# Side-chain recognition between a helical minibinder and an HSP90-like ATPase domain

The target is a histidine kinase/HSP90-like ATPase domain-containing protein from Bacteroidota, and the sequence used may be one domain of it. The binder is a 64-residue helical miniprotein.

Target sequence: MRAYLQTAPAGLSTSGTSLFTMVNNLCSELMPTALRSKSVLVNEIDADFFTAAQENTIAPFLREVVSAVLRNARFGRIHISAEKFANVITILIEDQNNYNGYALSSSISQLEPLARVMGGFLSLKGAQQLTATVSFSFPDQPLVIQYQ

Starting design: MSEEERKVRELYFKTLRIAWENGLGEYWQVHLRNAMVLSRDDPPEEVLEELRKILRDLIEEIEQ

The predicted pose of the binder on its target:
Amino acid sequence: MRAYLQTAPAGLSTSGTSLFTMVNNLCSELMPTALRSKSVLVNEIDADFFTAAQENTIAPFLREVVSAVLRNARFGRIHISAEKFANVITILIEDQNNYNGYALSSSISQLEPLARVMGGFLSLKGAQQLTATVSFSFPDQPLVIQYQ
Amino acid sequence: MSEEERKVRELYFKTLRIAWENGLGEYWQVHLRNAMVLSRDDPPEEVLEELRKILRDLIEEIEQ
Repeated sequence: MRAYLQTAPAGLSTSGTSLFTMVNNLCSELMPTALRSKSVLVNEIDADFFTAAQENTIAPFLREVVSAVLRNARFGRIHISAEKFANVITILIEDQNNYNGYALSSSISQLEPLARVMGGFLSLKGAQQLTATVSFSFPDQPLVIQYQ
Repeated sequence: MSEEERKVRELYFKTLRIAWENGLGEYWQVHLRNAMVLSRDDPPEEVLEELRKILRDLIEEIEQ
């Protein structure tokens, strides 16, 4: 057994996910995609923003959402922010130079069922406006996969 | 303040109450919050229309 036991204190397993760090890593991973559309990604999430939801569930989904925004962007100015009200976290992905709202709307619609499976909600506003806003909301708790 | 804003608040909490009474509150609180975040700069009448659609969808899910 070459793998050693978890060295982190047990309390760290309940400390939650840093959304700021998660989104920073995501932006770095998606830099090539952003460059192809000559777009910029700006992480505006507070540095101390945490969630109890699992990173291994949120991060892959959010990667698909931001990728969809970038694929449909041209010279996009994409700002990512987050807020919490009561037990619900909402991540906003705004393109302030919206290029192709039809294609974006189609891409986001395809992802809406996946959001529901994890107990979240994905929507788009402003597909025909200069600012298009994708909004992903989820409960600030460990996510439960909804089998139906 | 305005009557329309009061109606928005009343319909929001009515919808949330119905969702919790039917065991659907965990998901529909998320849906409702998402809608309120996206509509924060909209006129109250437009927010009311959106909330009515959400309530209709909730009732349809309850009746399935």

The starting design lays its second helix across the target's β-sheet. Binder Val30 and Val37 supply nonpolar contacts, and between them Asn34 hydrogen-bonds to target Ser123, Ser135 and Ser137. Binder Tyr27 rests against target Arg116, His31 against Phe121, and Arg33 against Phe85 and Val88. Salt bridges join binder Arg40, Asp42 and Glu61 to target Glu83, Lys125 and Arg116, respectively.

All structures here are computed, and every change in binding expresses a model's assessment of the interface, not a measurement. Each mutant is made from the best design so far, called the reference, and compared with it.

## Leucine 38 to valine

Changing binder leucine 38 to valine raises predicted affinity. Leucine, late in the second helix, touches target Lys125, Thr133 and Ser135. Valine gives up these contacts but keeps the backbone hydrogen bond to Lys125. Elsewhere, binder Tyr12 reaches target Phe85 and binder Arg33 gains contacts with Ala86 and Asn87, while a few other contacts lapse. The shorter side chain may let the helix settle more comfortably. This mutant becomes the reference.

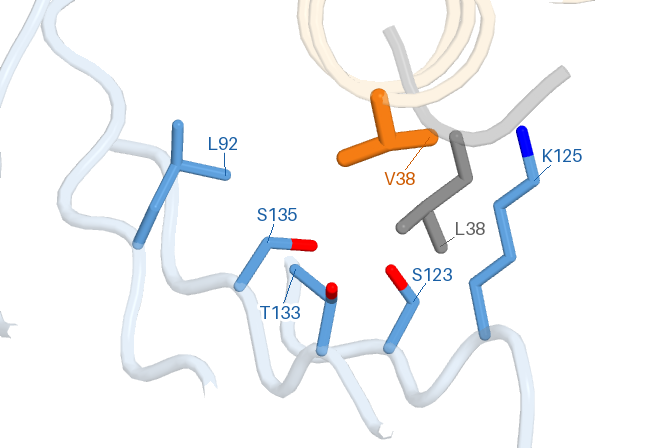
Leucine 38 to valine near target Lys125, Thr133 and Ser135, with the old side chain gray, the new one orange and target residues blue. Only one of the repeated predictions is pictured each time, with dashes for its possible hydrogen bonds; some don't hold up in repeat predictions, and the text doesn't count them.

## Tyrosine 27 to leucine

With leucine in place of binder tyrosine 27, predicted affinity falls sharply. The tyrosine lies against target Arg116 and Phe121, partners well suited to a flat aromatic ring. The mutant cannot be placed reliably on the target, which suggests that hydrophobicity alone does not replace the ring. Tyrosine stays.

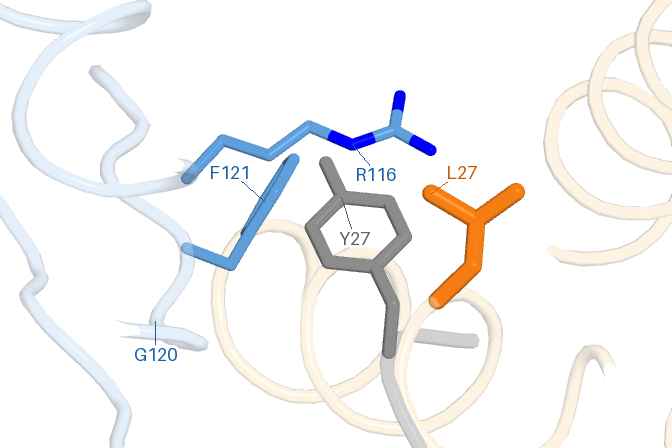
Tyrosine 27 to leucine, laid onto the reference pose, beside target Arg116, Gly120 and Phe121.

## Glutamine 29 to asparagine and arginine 40 to lysine

Substituting binder glutamine 29 to asparagine and arginine 40 to lysine produces a large fall in predicted affinity. Glutamine only grazes target Asn87 and Val88, and asparagine grazes just Val88. In the loop after the helix, lysine preserves the salt bridge to target Glu83. Binder Tyr12 loses target Phe85, and binder Arg33 its hydrogen bond to Asn87. These modest changes hardly explain so large a fall, and neither substitution can be singled out. Both are dropped.

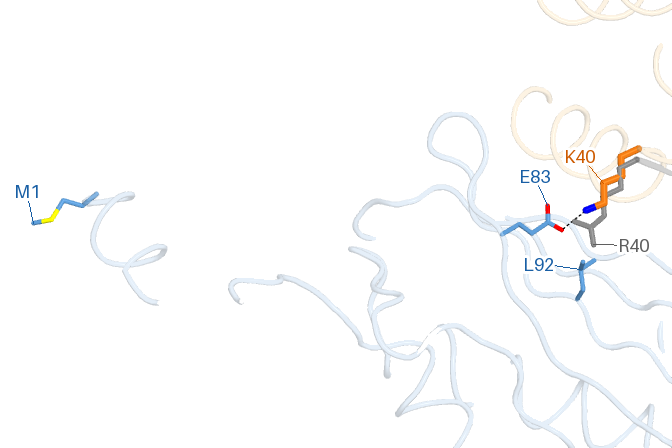
Arginine 40 to lysine, with target Met1, Glu83 and Leu92.

## Arginine 33 to methionine

Predicted affinity falls steeply when binder arginine 33 changes to methionine. Arginine lies along target Phe85, Ala86 and Val88 and hydrogen-bonds to Asn87. Methionine retains only Phe85 and Val88, the binder shifts, and its Tyr12 and Met36 lose touch with Phe85. This edge of the sheet seems to suit a long side chain with a polar tip, and arginine is kept.

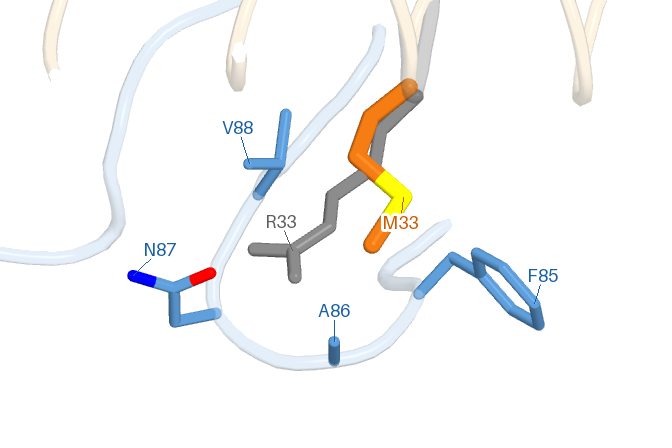
Arginine 33 to methionine, beside target Phe85, Ala86, Asn87 and Val88.

## Proline 43 to tyrosine and glutamate 61 to asparagine

The mutant combining binder proline 43 to tyrosine with glutamate 61 to asparagine has far lower predicted affinity. Loop position 43 makes no lasting target contact with either side chain. In the third helix, neutral asparagine loses glutamate's salt bridge to target Arg116, and the binder adopts a different pose. The missing charge is a plausible cause, but so is a loop loosened by removing proline. The reference is unchanged.

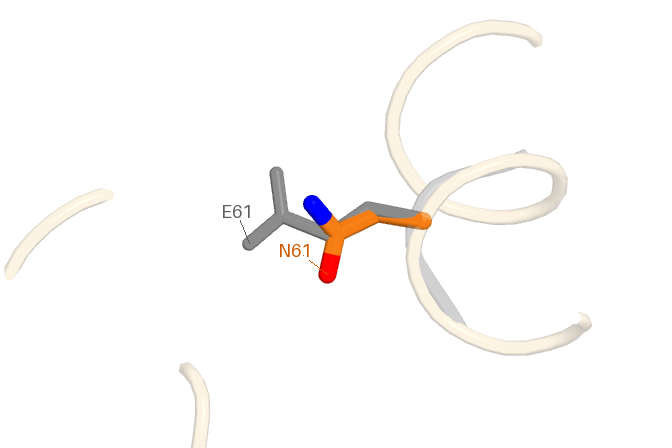
Glutamate 61 to asparagine, with the old binder laid onto the new pose and no target residue near enough to draw.

## Valine 30 to alanine

Trimming binder valine 30 to alanine makes predicted affinity fall markedly. Valine touches target Val88, Gly120 and Ser137, whereas alanine reaches only the last two. The pose shifts: binder Glu26 and Gln29 form new hydrogen bonds, but Tyr12 and Arg33 lose contacts around target Phe85 to Asn87. The new polar bonds apparently do not make up for the lost packing, and the substitution is set aside.

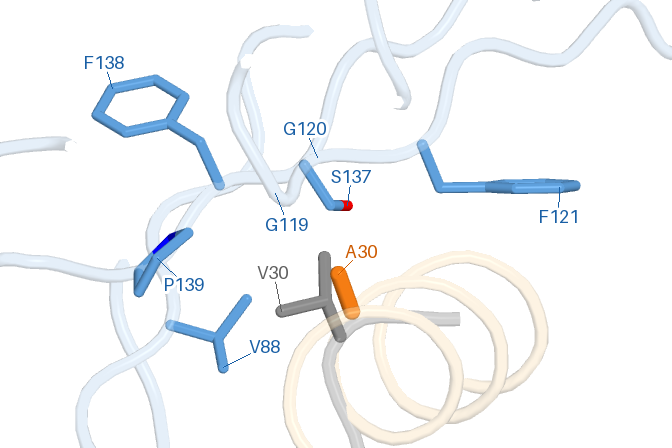
Valine 30 to alanine, among target residues including Val88, Gly120 and Ser137.

## Tyrosine 27 to tryptophan and arginine 40 to leucine

When binder tyrosine 27 to tryptophan accompanies arginine 40 to leucine, predicted affinity falls a long way. No dependable pose emerges. Tryptophan brings a bulkier ring to the site beside target Arg116 and Phe121, and leucine cannot form the salt bridge to target Glu83. Either could be responsible, and neither is kept.

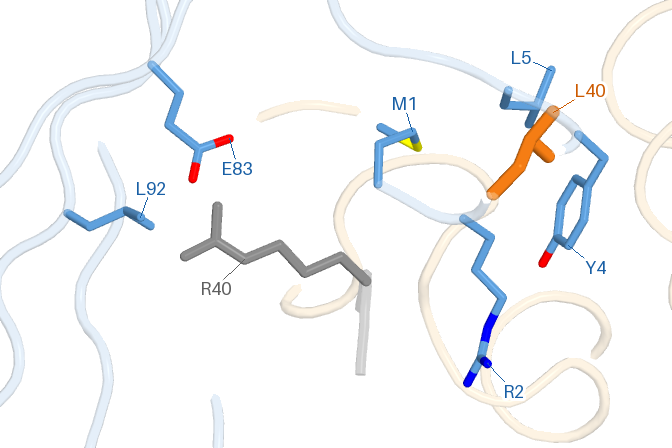
Arginine 40 to leucine, laid onto the reference pose, near target residues including Glu83 and Leu92.

## Valine 37 to alanine

A steep fall in predicted affinity follows the change of binder valine 37 to alanine. In the reference, valine sits against target Thr90 on the face of the sheet. The mutant's position is uncertain, but losing two methyl groups probably leaves this spot underfilled. Valine remains.

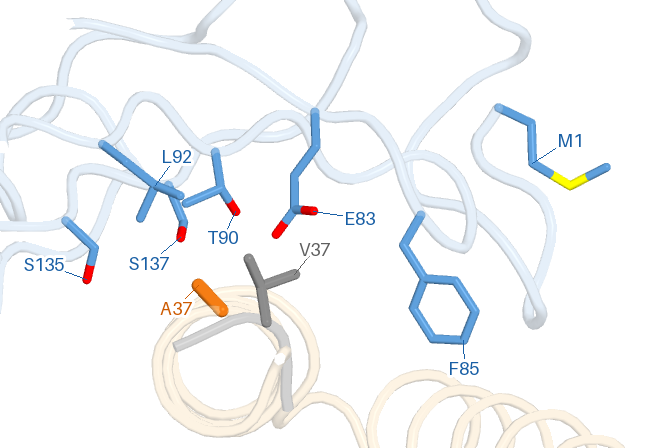
Valine 37 to alanine, with target residues including Phe85, Thr90 and Leu92.

## Tyrosine 27 to glutamine

Binder tyrosine 27 to glutamine lowers predicted affinity greatly. Glutamine holds no steady contact where the ring met target Arg116 and Phe121. The binder shifts, gaining contacts through Gln29, Val30 and Asn34 while losing some through Tyr12 and Arg33. Since a polar side chain fails as leucine did, the ring's broad, flat surface is probably what matters. The reference stands.

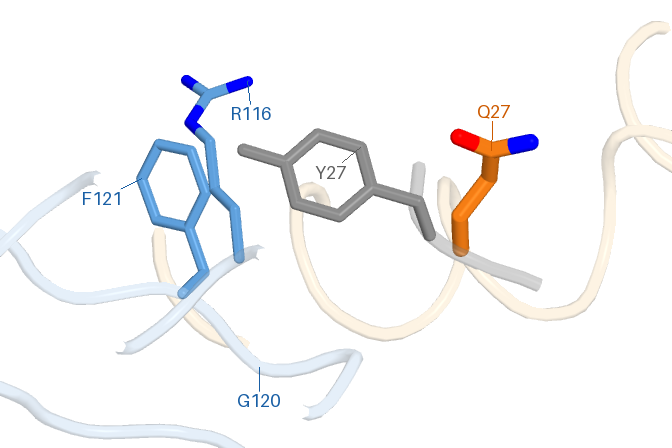
Tyrosine 27 to glutamine, beside target Arg116, Gly120 and Phe121.

## Valine 37 to isoleucine

Enlarging binder valine 37 to isoleucine causes predicted affinity to fall sharply. Isoleucine keeps the contact with target Thr90 and adds Phe85, but the pose shifts and binder Arg33 loses its hydrogen bond to target Asn87. Together with the alanine result, this suggests a space closely matched to valine, where an added contact can disturb the wider fit. Isoleucine is not retained.

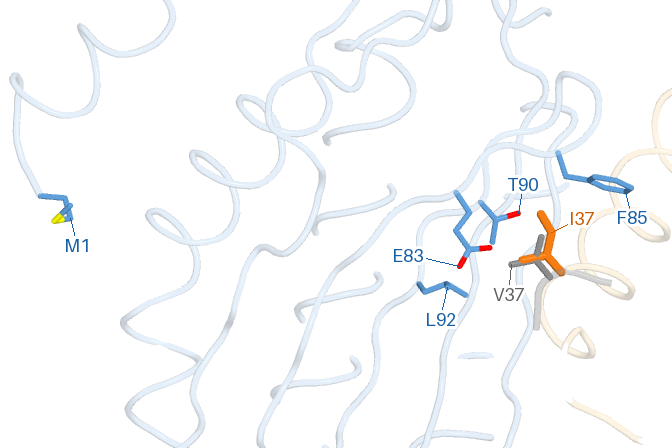
Valine 37 to isoleucine, near target Glu83, Phe85, Thr90 and Leu92.

## Asparagine 34 to leucine

Predicted affinity falls heavily with binder asparagine 34 to leucine. Asparagine, midway along the helix, touches target Phe121 and hydrogen-bonds to Ser123, Ser135 and Ser137. Leucine is similar in size but offers no donor or acceptor, and the model finds no convincing placement. Covering these hydroxyls without a partner is likely costly, so asparagine stays.

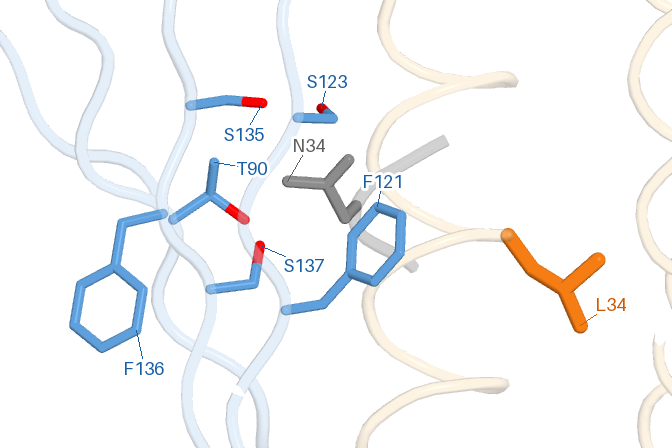
Asparagine 34 to leucine, laid onto the reference pose, facing target Phe121, Ser123, Ser135 and Ser137.

## Asparagine 34 to threonine and valine 37 to isoleucine

Pairing binder asparagine 34 to threonine with valine 37 to isoleucine also gives a large fall in predicted affinity. The binding mode is unresolved. Threonine is polar but may be too short to span the target's three serines. Isoleucine is already unfavorable alone, however, so threonine's share is unknown. Neither is carried forward.

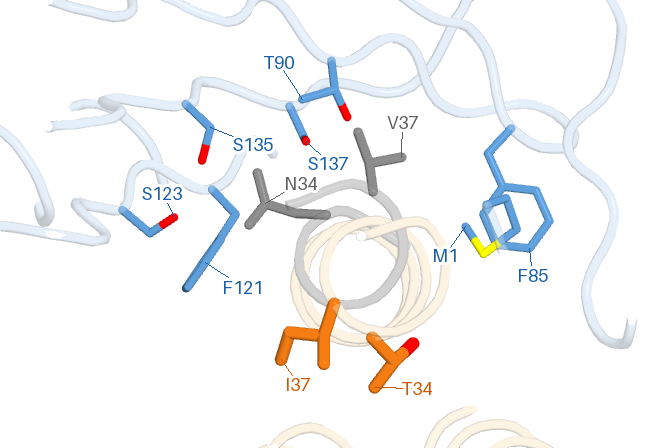
Asparagine 34 to threonine and valine 37 to isoleucine, laid onto the reference pose, near target Thr90, Ser123, Ser135 and Ser137.

## Tryptophan 20 to glutamate

On changing binder tryptophan 20 to glutamate, predicted affinity falls drastically. This first-helix residue has no persistent target contact, yet the mutant lacks a trustworthy pose. Interface contacts do not explain the result; the tryptophan may help hold the binder's own helices together. It is kept.

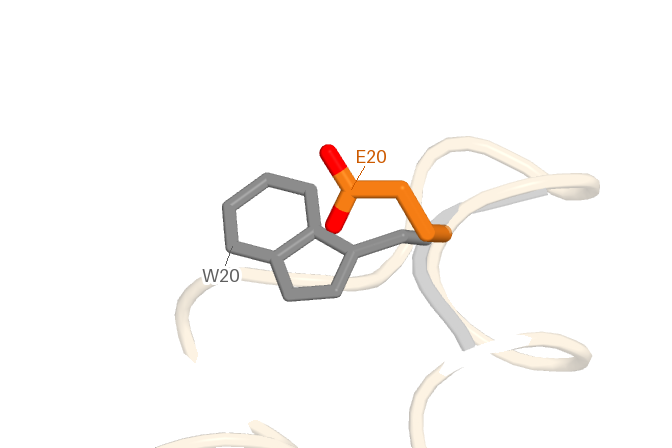
Tryptophan 20 to glutamate, laid onto the reference pose, with no target residue near enough to draw.

## Histidine 31 to arginine

Predicted affinity rises when binder histidine 31 changes to arginine. Both side chains lie against target Phe121, so the contacts alone do not account for the gain. Arginine may cover the ring better with its long chain, or offer it a cation–π interaction. The new reference carries Arg31 and Val38.

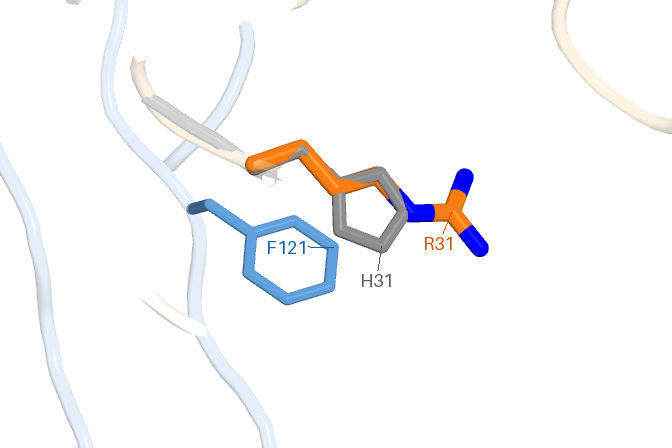
Histidine 31 to arginine, beside target Phe121.

## Tyrosine 27 to leucine and valine 30 to alanine

In this reference, binder tyrosine 27 to leucine together with valine 30 to alanine makes predicted affinity fall steeply. Leucine touches target Gly119 instead of Arg116, and alanine loses valine's contacts with target Val88 and Pro139. The pose shifts, and despite some new contacts, binder Met36 and Val37 leave target Phe85. Each substitution was unfavorable earlier, and the pair is discarded.

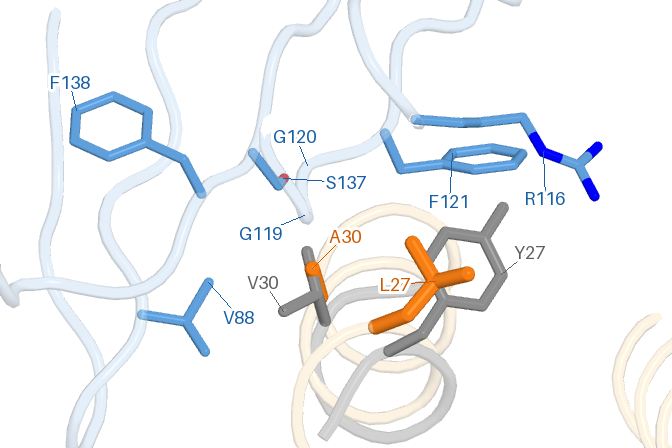
Tyrosine 27 to leucine and valine 30 to alanine, near target Val88, Arg116, Gly119 and Gly120.

## Valine 30 to alanine alongside arginine 31

Made singly in the current reference, binder valine 30 to alanine lowers predicted affinity, though less severely than before. Alanine keeps target Gly120 and Ser137 but loses Val88 and Pro139. Binder Glu26 gains a hydrogen bond to target Gln141, and binder Gln29 meets Val88, apparently without making good the loss. The reference again stands.

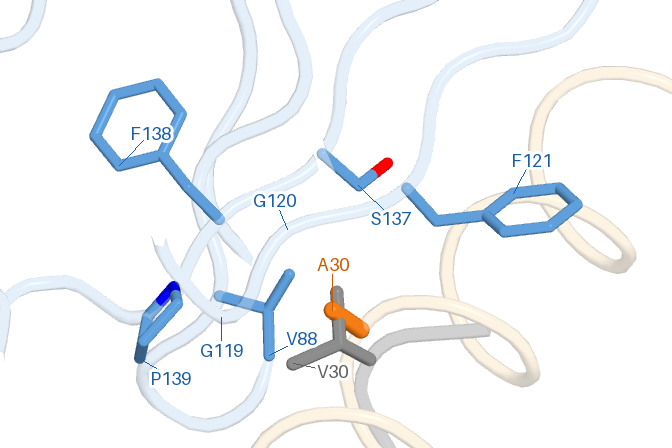
Valine 30 to alanine, with target residues including Val88, Gly120, Ser137 and Pro139.

## Glutamate 26 to isoleucine and valine 30 to alanine

With binder glutamate 26 to isoleucine and valine 30 to alanine together, predicted affinity rises. Glutamate has no steady partner in the reference, whereas isoleucine nestles against target Gly119 and Leu143. Alanine again loses Val88 and Pro139. Binder Tyr27 gains target Gly120, and binder Gln29 meets Val88 and hydrogen-bonds to the Ala86 backbone, while Arg33, Asn34 and Met36 each give up an interaction.

Because alanine alone is unfavorable in the same reference, the gain traces to isoleucine, probably through the added nonpolar surface it covers. Whether it needs the room left by alanine is untested. Both substitutions are kept.

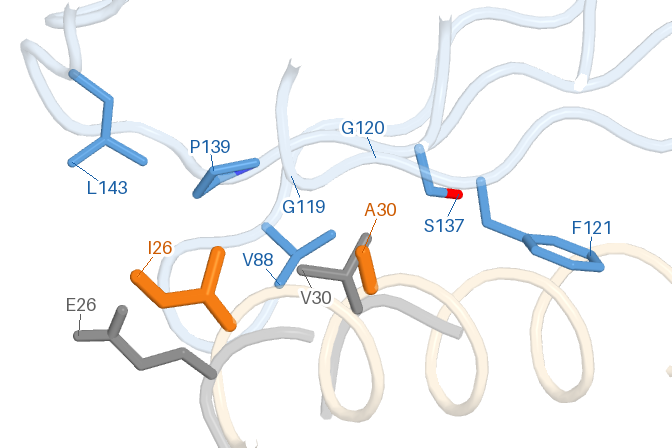
Glutamate 26 to isoleucine and valine 30 to alanine, near target Gly119, Gly120, Ser137 and Leu143.

## The resulting design

The best design carries Ile26, Ala30, Arg31 and Val38. Its predicted affinity is far above that of the start, and its interface is modelled with confidence.

Final design: MSEEERKVRELYFKTLRIAWENGLGIYWQARLRNAMVVSRDDPPEEVLEELRKILRDLIEEIEQ

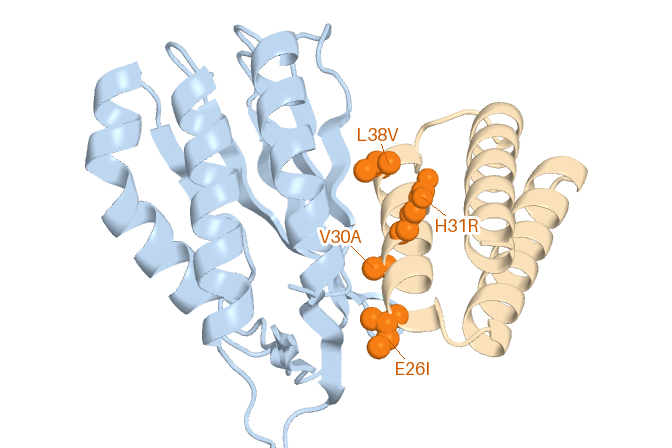
The final complex, with the target pale blue, the binder pale orange and side chains that differ from the start as orange spheres.

## What the target asks of a binder

The predictions favor a helix laid across the sheet, with asparagine at binder position 34 facing the target's serines and valine at 37 over target Thr90. They favor tyrosine at 27 against target Arg116 and Phe121, arginine at 31 against Phe121, arginine at 33 along Phe85 and Val88, and valine over leucine at 38. Isoleucine at 26 extends the interface to target Leu143. Alanine at 30 does well only in its company, and otherwise valine is preferred. The salt bridges from binder Arg40, Asp42 and Glu61 persist, although none is tested in isolation.

The predictions disfavor removing the ring at binder position 27, making 34 nonpolar, taking the polar tip from 33, and either shrinking or enlarging 37. They also argue against replacing binder Trp20 with an acidic residue, even though it makes no steady contact with the target.